The target was the divalent-cation tolerance protein CutA from Bdelloidea: MSNNISSEYSACITTVSTDEIARKLARSLVESHLAACVNIIPNVQSIYEWKSKIHEDNEIILMIKTRHEYVPQLIEFVKKNHPYEIPELIELPIKNGNLDYLKWIDEIVKQKSST

The starting nanobody, numbered sequentially along its chain, was: DVQLVESGGGLVQAGGSLRVSCAASGRTFDLGSMGWFRQAPGKEREFVAAISLSIGKTYYADSVKGRFTISRDSAKNTVYLQMNSLKPEDTAVYYCAAGDDSRRPLVVDAADVDYWGQGTQVTVSS

This is the structural model for those sequences.
């Protein structure tokens, strides 16, 4: 057991506007083995400034579980496949967790083919 | 206001190619994205492709990925849809769409569209 597992695994966050887009992006991430799991969290109210105006929108959060080493590739994949001009994608390191679950993440994402 | 004028529609055989274009005029400085929707007879209008006018990011419907390419001219006032490997199922009226730059999504959903063109007919014969 290691106190430093956060450097190996991450939960990444992005948001989308519709359930259809959420399911499509989530499925693509798992099928490409960039993520082991994507949680779809609906009914999120977002308040933000964009182009000098304050907006209030309903959004959907995708919580993407993967290894830290794949995050750069995940960022590029989401940028290409996300309908927002500037999509949110942030990395949250997993500080600790059930080691069997984290090992399962390894097993899924190791199947990712190179380039 | 903004006016959108499509051109380039027509009749083409299955497997063929066609390029449609959309010219924007008027207050085009405030546009953030442009794109294409299509409507086949008896069907709802559906998203095809969109492009950001500021950074050139593109987004495609799954049904057209790999076959259609959206692009823009250097002045950002005209967008093009290159349609290759056309199928009879692509037969539809193709509508140009544009959205205000205050919108975060590209024009991928009708709710994000502020301006529509009149449409151009594309017919793919089998």

All structures and binding effects described here were computed, not measured.

## Step 1: Ser102

The first change put glutamine in place of Ser102, a CDR3 residue that only grazed the target's Trp50, Lys51 and His55. It was predicted to improve binding and was kept in the new reference. Gln102 hydrogen-bonded to His55 and the Lys51 backbone and lay against Lys53 and His55, probably reaching partners too distant for serine.

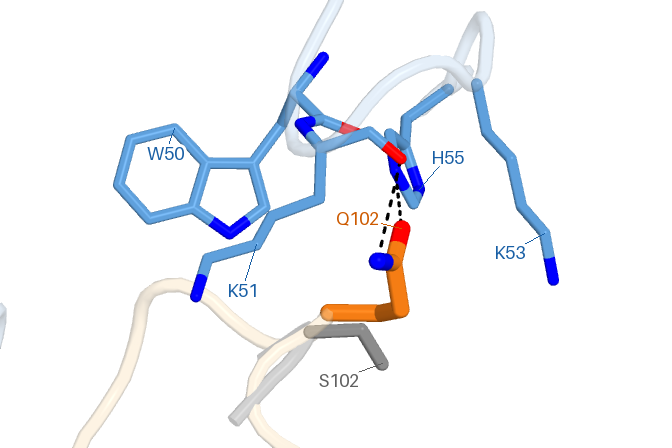
Glutamine (orange) in place of Ser102 (gray), with target Trp50, Lys51, Lys53 and His55 (blue). In every panel, a dashed line is a polar contact in that particular model; the discussion ignores those that don't recur across predictions.

## Step 2: Pro105

Threonine went in place of CDR3's Pro105, which rested on the target's Tyr84. This variant scored above the reference and replaced it. Thr105 kept that contact and added a hydrogen bond to the Pro83 backbone. Proline cannot donate such a bond, which may explain the gain.

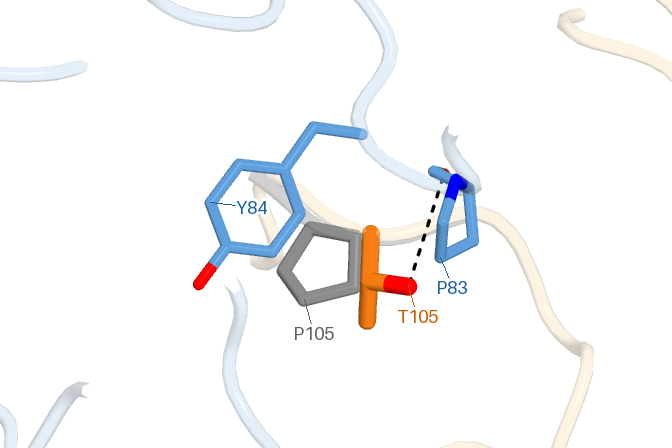
Threonine in place of Pro105, with target Pro83 and Tyr84.

## Step 3: Arg104

Histidine was tried in place of Arg104. This CDR3 arginine formed salt bridges with the target's Asp57 and Glu59, hydrogen-bonded to Tyr48, lay against Tyr48, Trp50 and Tyr84, and paired backbones with Glu85. The change was predicted to be harmful and was dropped. Shorter and mostly uncharged, histidine kept everything but the salt bridges, suggesting that they mattered.

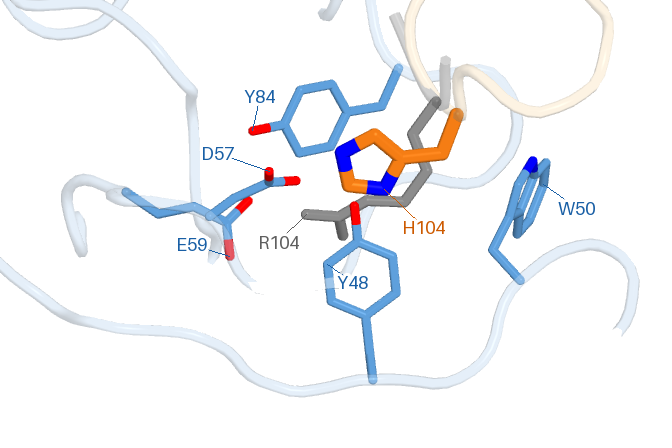
Histidine in place of Arg104, with target Tyr48, Trp50, Asp57, Glu59 and Tyr84.

## Step 4: Gln102

Next came tyrosine in place of Gln102, which contacted the target's Lys51, Lys53 and His55. It scored below the reference, so glutamine stayed. Tyr102 leaned on His55 alone, and its ring apparently could not compensate for the lost hydrogen bonds.

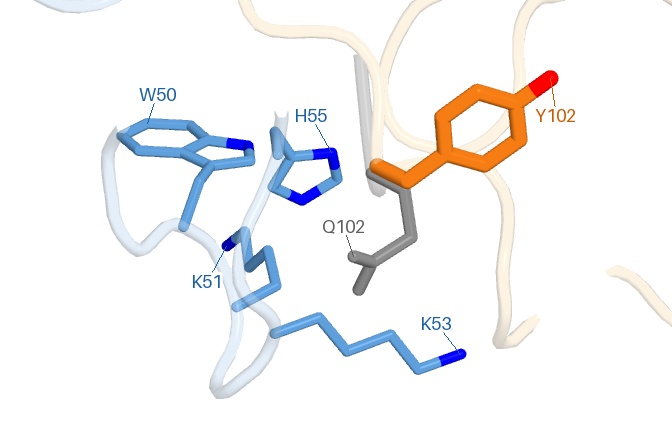
Tyrosine in place of Gln102, with target Trp50, Lys51, Lys53 and His55.

## Step 5: Ser52 and Lys57

CDR2 received threonine in place of Ser52 and tyrosine in place of Lys57. Both old residues touched the target's Glu85, serine through a hydrogen bond, and lysine also bonded to the backbones of Lys79, His82 and Tyr84. The pair was predicted to impair binding severely and was discarded. No reliable binding pose emerged. Tyrosine may have been unable to mimic an amino group nestled among backbone oxygens, though neither change was tested alone.

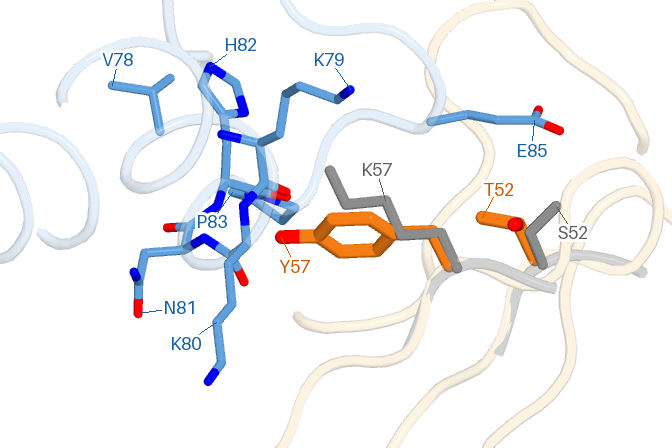
Threonine in place of Ser52 and tyrosine in place of Lys57, overlaid on the reference pose near target Lys79, His82 and Glu85.

## Step 6: Ser54 and Ile55

Also in CDR2, glutamate went in place of Ser54, which hydrogen-bonded to the target's Glu85, and arginine in place of Ile55, which rested against it. Together they were predicted to be helpful, and both entered the reference. Glu54 formed a salt bridge with the target's Lys51, while Arg55 settled against Ile86. These contacts seemingly outweighed those given up at Glu85, but the credit could not be divided.

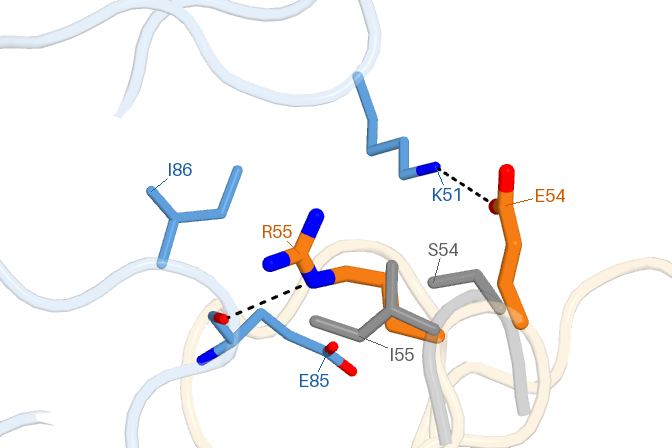
Glutamate in place of Ser54 and arginine in place of Ile55, with target Lys51, Glu85 and Ile86.

## Step 7: Arg104 and Leu106

This step put glutamine in place of both Arg104, partner of the target's Asp57 and Glu59, and Leu106, which lay on Glu85 and paired backbones with Pro83. The variant scored far below the reference and was abandoned. It could not be placed on the target with confidence. Losing the charge, the hydrophobic side chain or both could have been responsible.

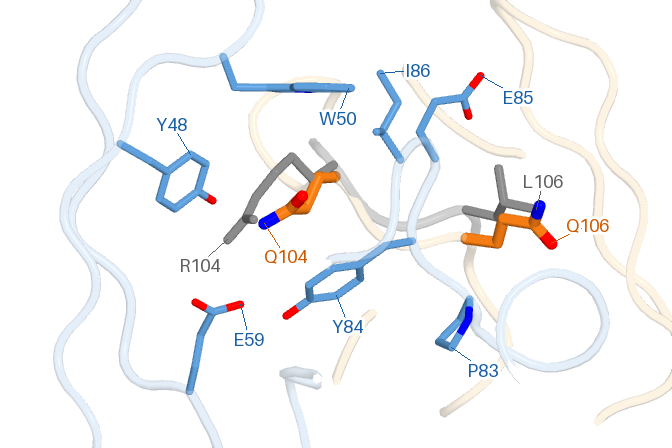
Glutamine in place of Arg104 and Leu106, with target Tyr48, Trp50, Glu59, Pro83 and Glu85.

## Step 8: Asp109

Leucine was put in place of CDR3's Asp109, which sat near the target's similarly charged Glu20. The change was predicted to be harmless but no better, and was not kept. Leu109 merely brushed Thr18 and Ile21, so any repulsion it relieved was probably weak.

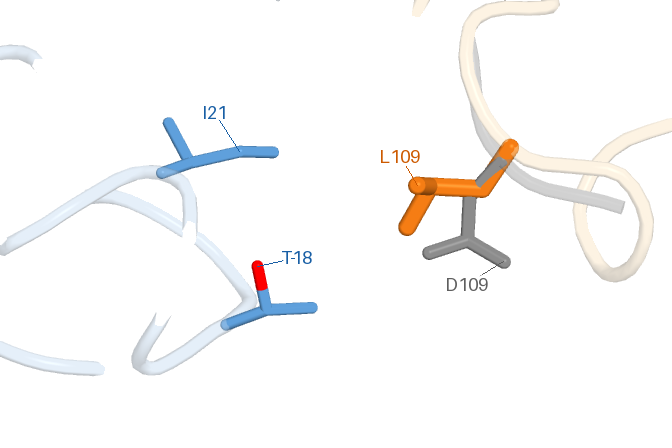
Leucine in place of Asp109, with target Thr18 and Ile21.

## Step 9: Arg103 and Asp109

Lysine in place of Arg103, which scarcely met the target's Trp50, accompanied leucine in place of Asp109, near Glu20. The pair scored about level with the reference, which stayed. Lys103 remained marginal to the interface, and Leu109 now rested on the target's Thr18, apparently to little effect.

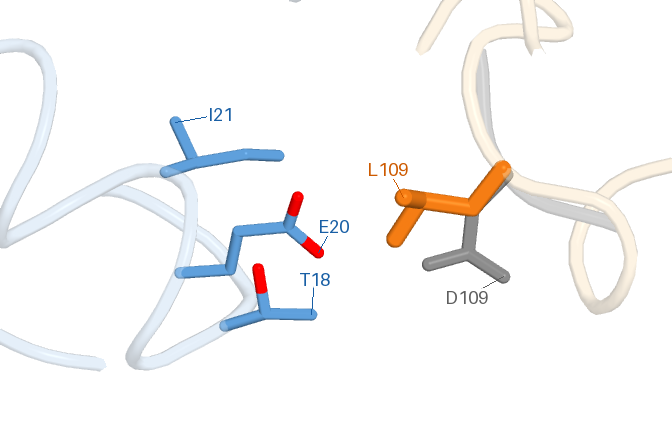
Leucine in place of Asp109, with target Thr18, Glu20 and Ile21.

## Step 10: Arg104

Lysine was tried in place of Arg104, with its salt bridges to the target's Asp57 and Glu59. Predicted binding was essentially unchanged, and arginine was retained. Lys104 lost the Asp57 bridge and the Tyr48 hydrogen bond but kept the Glu59 bridge and aromatic packing. Given the histidine result, a positive charge reaching Glu59 seemed to be what counted.

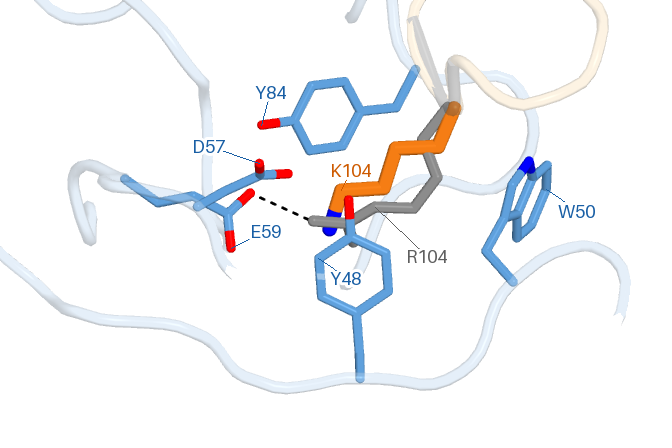
Lysine in place of Arg104, with target Tyr48, Trp50, Asp57, Glu59 and Tyr84.

## Step 11: Gln102

Serine returned in place of Gln102, which hydrogen-bonded to the target's Lys51 and His55. The reversal was predicted to be very harmful and was rejected. Ser102 only skimmed Tyr48, His55 and Asp57, and the binder's Lys65 lost a hydrogen bond to the target's Asn81. Again, glutamine's reach appeared important.

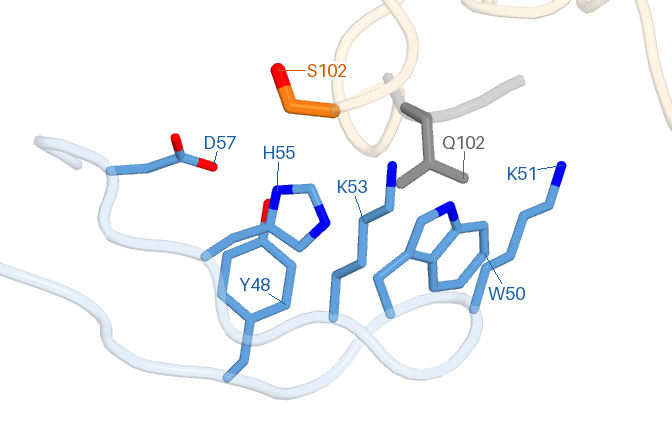
Serine in place of Gln102, with target Tyr48, Lys51, Lys53, His55 and Asp57.

## Step 12: Arg103

Isoleucine went in place of Arg103, a CDR3 residue in faint contact with the target's Trp50. It scored below the reference and was set aside. Ile103 made equally faint contact, and the binder's Arg55 gained packing on the target's Glu85, so the contacts did not explain the decline.

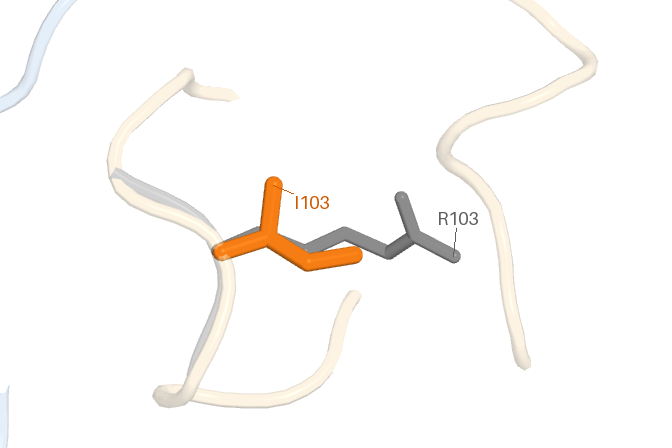
Isoleucine in place of Arg103, with no target residue close enough to draw.

## Step 13: Arg104

Here threonine stood in place of Arg104, which spanned the target's Tyr48, Trp50, Asp57 and Glu59. It was predicted to impair binding, so arginine stayed. Thr104 preserved the aromatic packing and the backbone bond to Glu85, but lost the Tyr48 hydrogen bond and both salt bridges. As with histidine, the missing charge was the likely cause.

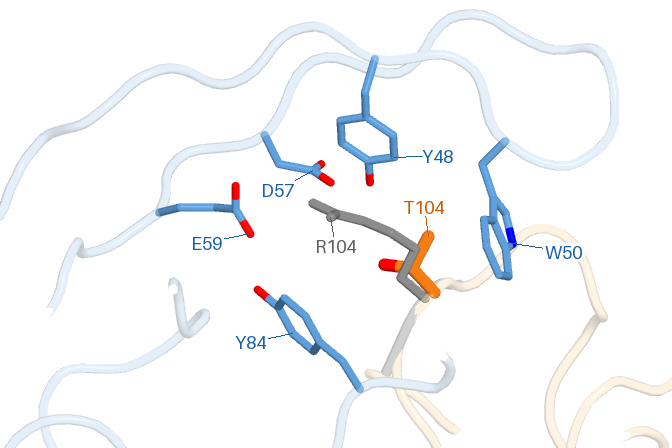
Threonine in place of Arg104, with target Tyr48, Trp50, Asp57, Glu59 and Tyr84.

## Step 14: Arg103

Tryptophan was tried in place of Arg103, at the fringe of the target's Trp50. The change was predicted to be harmful and was dropped. The large ring still hardly reached Trp50, and the binder's Leu106 came away from the target's Glu85. With lysine tolerated in step 9, this position may have preferred a flexible, charged side chain to a hydrophobic one.

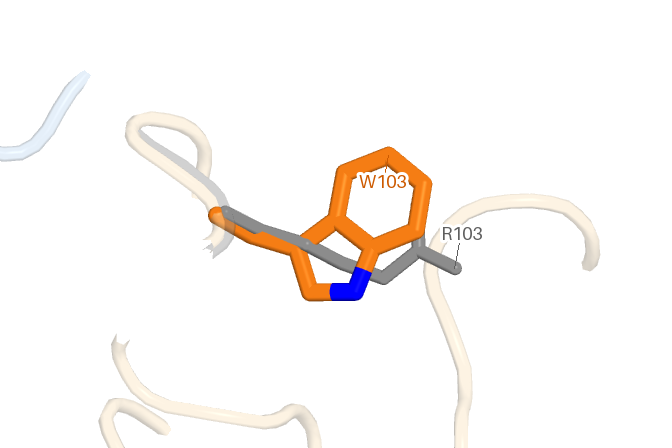
Tryptophan in place of Arg103, with no target residue close enough to draw.

## Step 15: Arg55 and Gln102

Glycine in place of Arg55, which rested on the target's Ile86, was combined with serine in place of Gln102, partner of Lys51 and His55. The variant fell far below the reference and was discarded. Gly55 made no lasting contact, Ser102 made just a backbone hydrogen bond with Trp50, and the binder's Glu54 lost its bridge to Lys51. Serine alone had already cost heavily, leaving glycine's share unclear.

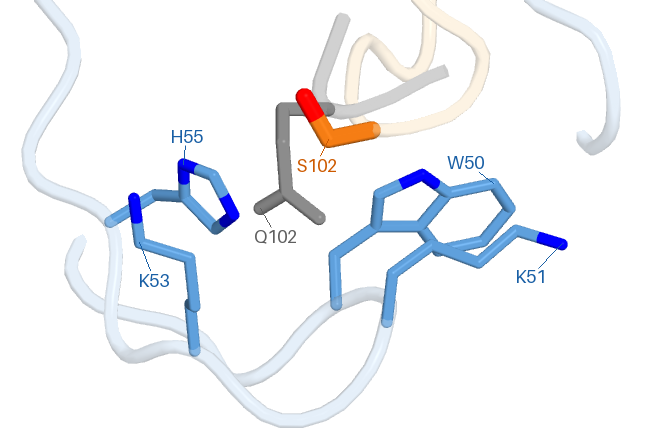
Serine in place of Gln102, with target Trp50, Lys51, Lys53 and His55.

## Step 16: Gly32

In CDR1, asparagine went in place of Gly32, which grazed the target's Glu85. Binding was predicted to weaken, and glycine was kept. Asn32 gained nothing, while the binder's Glu54 lost its bridge to the target's Lys51, and Lys57 its packing on Tyr84. The added side chain may have nudged neighboring CDR2.

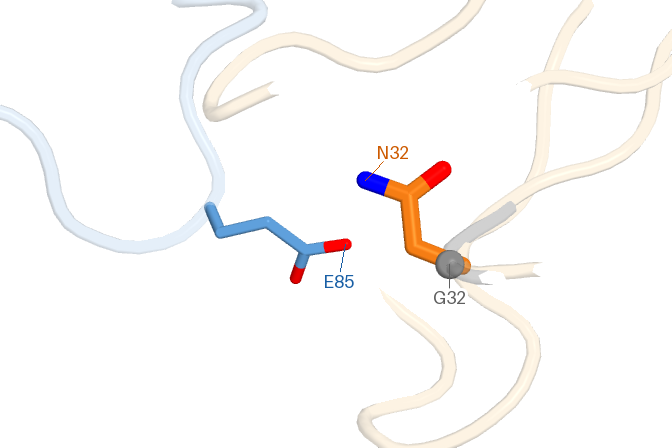
Asparagine in place of Gly32, with target Glu85.

## Step 17: Gln102

Tyrosine in place of Gln102, the contact for the target's Lys51, Lys53 and His55, was revisited in the current reference. It was predicted to impair binding greatly and was not adopted. Tyr102 again touched only His55. The missing hydrogen bonds plausibly explained the loss, though not why it exceeded that of step 4.

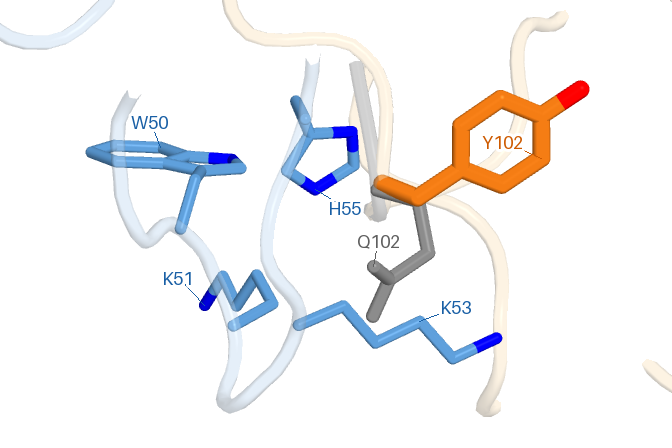
Tyrosine in place of Gln102, with target Trp50, Lys51, Lys53 and His55.

## Step 18: Gly32 and Leu106

Asparagine in place of Gly32, at the edge of the target's Glu85, came with tryptophan in place of Leu106, which touched Pro83 and Glu85. The pair scored far below the reference and was rejected. Trp106 lay across Pro83, Tyr84 and Glu85 and hydrogen-bonded to Glu85, yet CDR2 lost contacts with Lys51, His82 and Ile86. Asparagine alone had cost less, so the bulky ring probably added to the disruption.

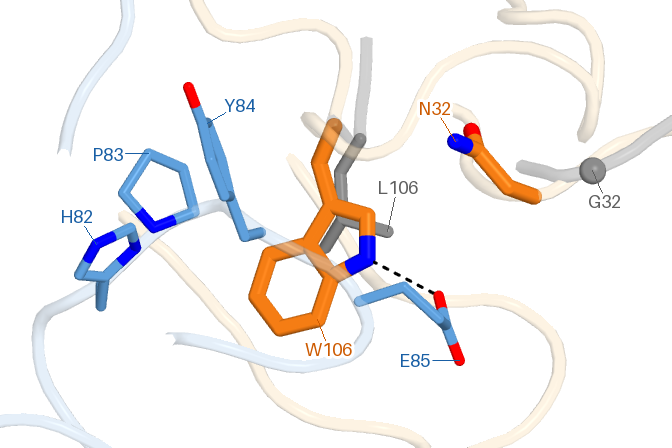
Asparagine in place of Gly32 and tryptophan in place of Leu106, with target His82, Pro83, Tyr84 and Glu85.

## What this target wants

The best design was the reference from step 6, carrying Glu54, Arg55, Gln102 and Thr105: DVQLVESGGGLVQAGGSLRVSCAASGRTFDLGSMGWFRQAPGKEREFVAAISLERGKTYYADSVKGRFTISRDSAKNTVYLQMNSLKPEDTAVYYCAAGDDQRRTLVVDAADVDYWGQGTQVTVSS

It scored far above the starting nanobody, and its predicted interface was moderately confident.

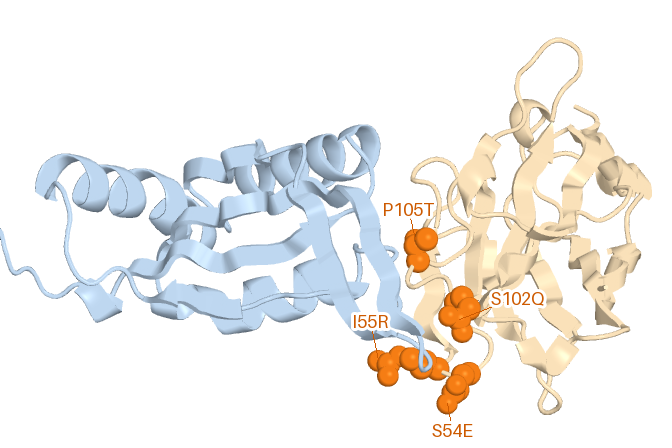
The final complex, with the target pale blue, the binder pale orange and the changed side chains as orange spheres.

In CDR3, the predictions favored glutamine at binder position 102 to hydrogen-bond with the target's Lys51 and His55. Position 104 needed a long, positive side chain, arginine or lysine, lying along Tyr48 and Trp50 to reach Glu59. Threonine at 105 supplied a hydrogen bond to the Pro83 backbone. In CDR2, Glu54 and Arg55 were favored as a pair, facing the target's Lys51 and Ile86. Binder residues Ser52, Lys57 and Leu106, which engaged the target's Lys79 to Glu85 stretch, seemed best preserved, although they were only changed in combinations.

The predictions argued against serine or tyrosine at 102, losing the charge at 104, hydrophobic residues at 103 and asparagine at 32. Leucine at 109 offered nothing. Overall, well-placed hydrogen bonds and charges were favored over added bulk.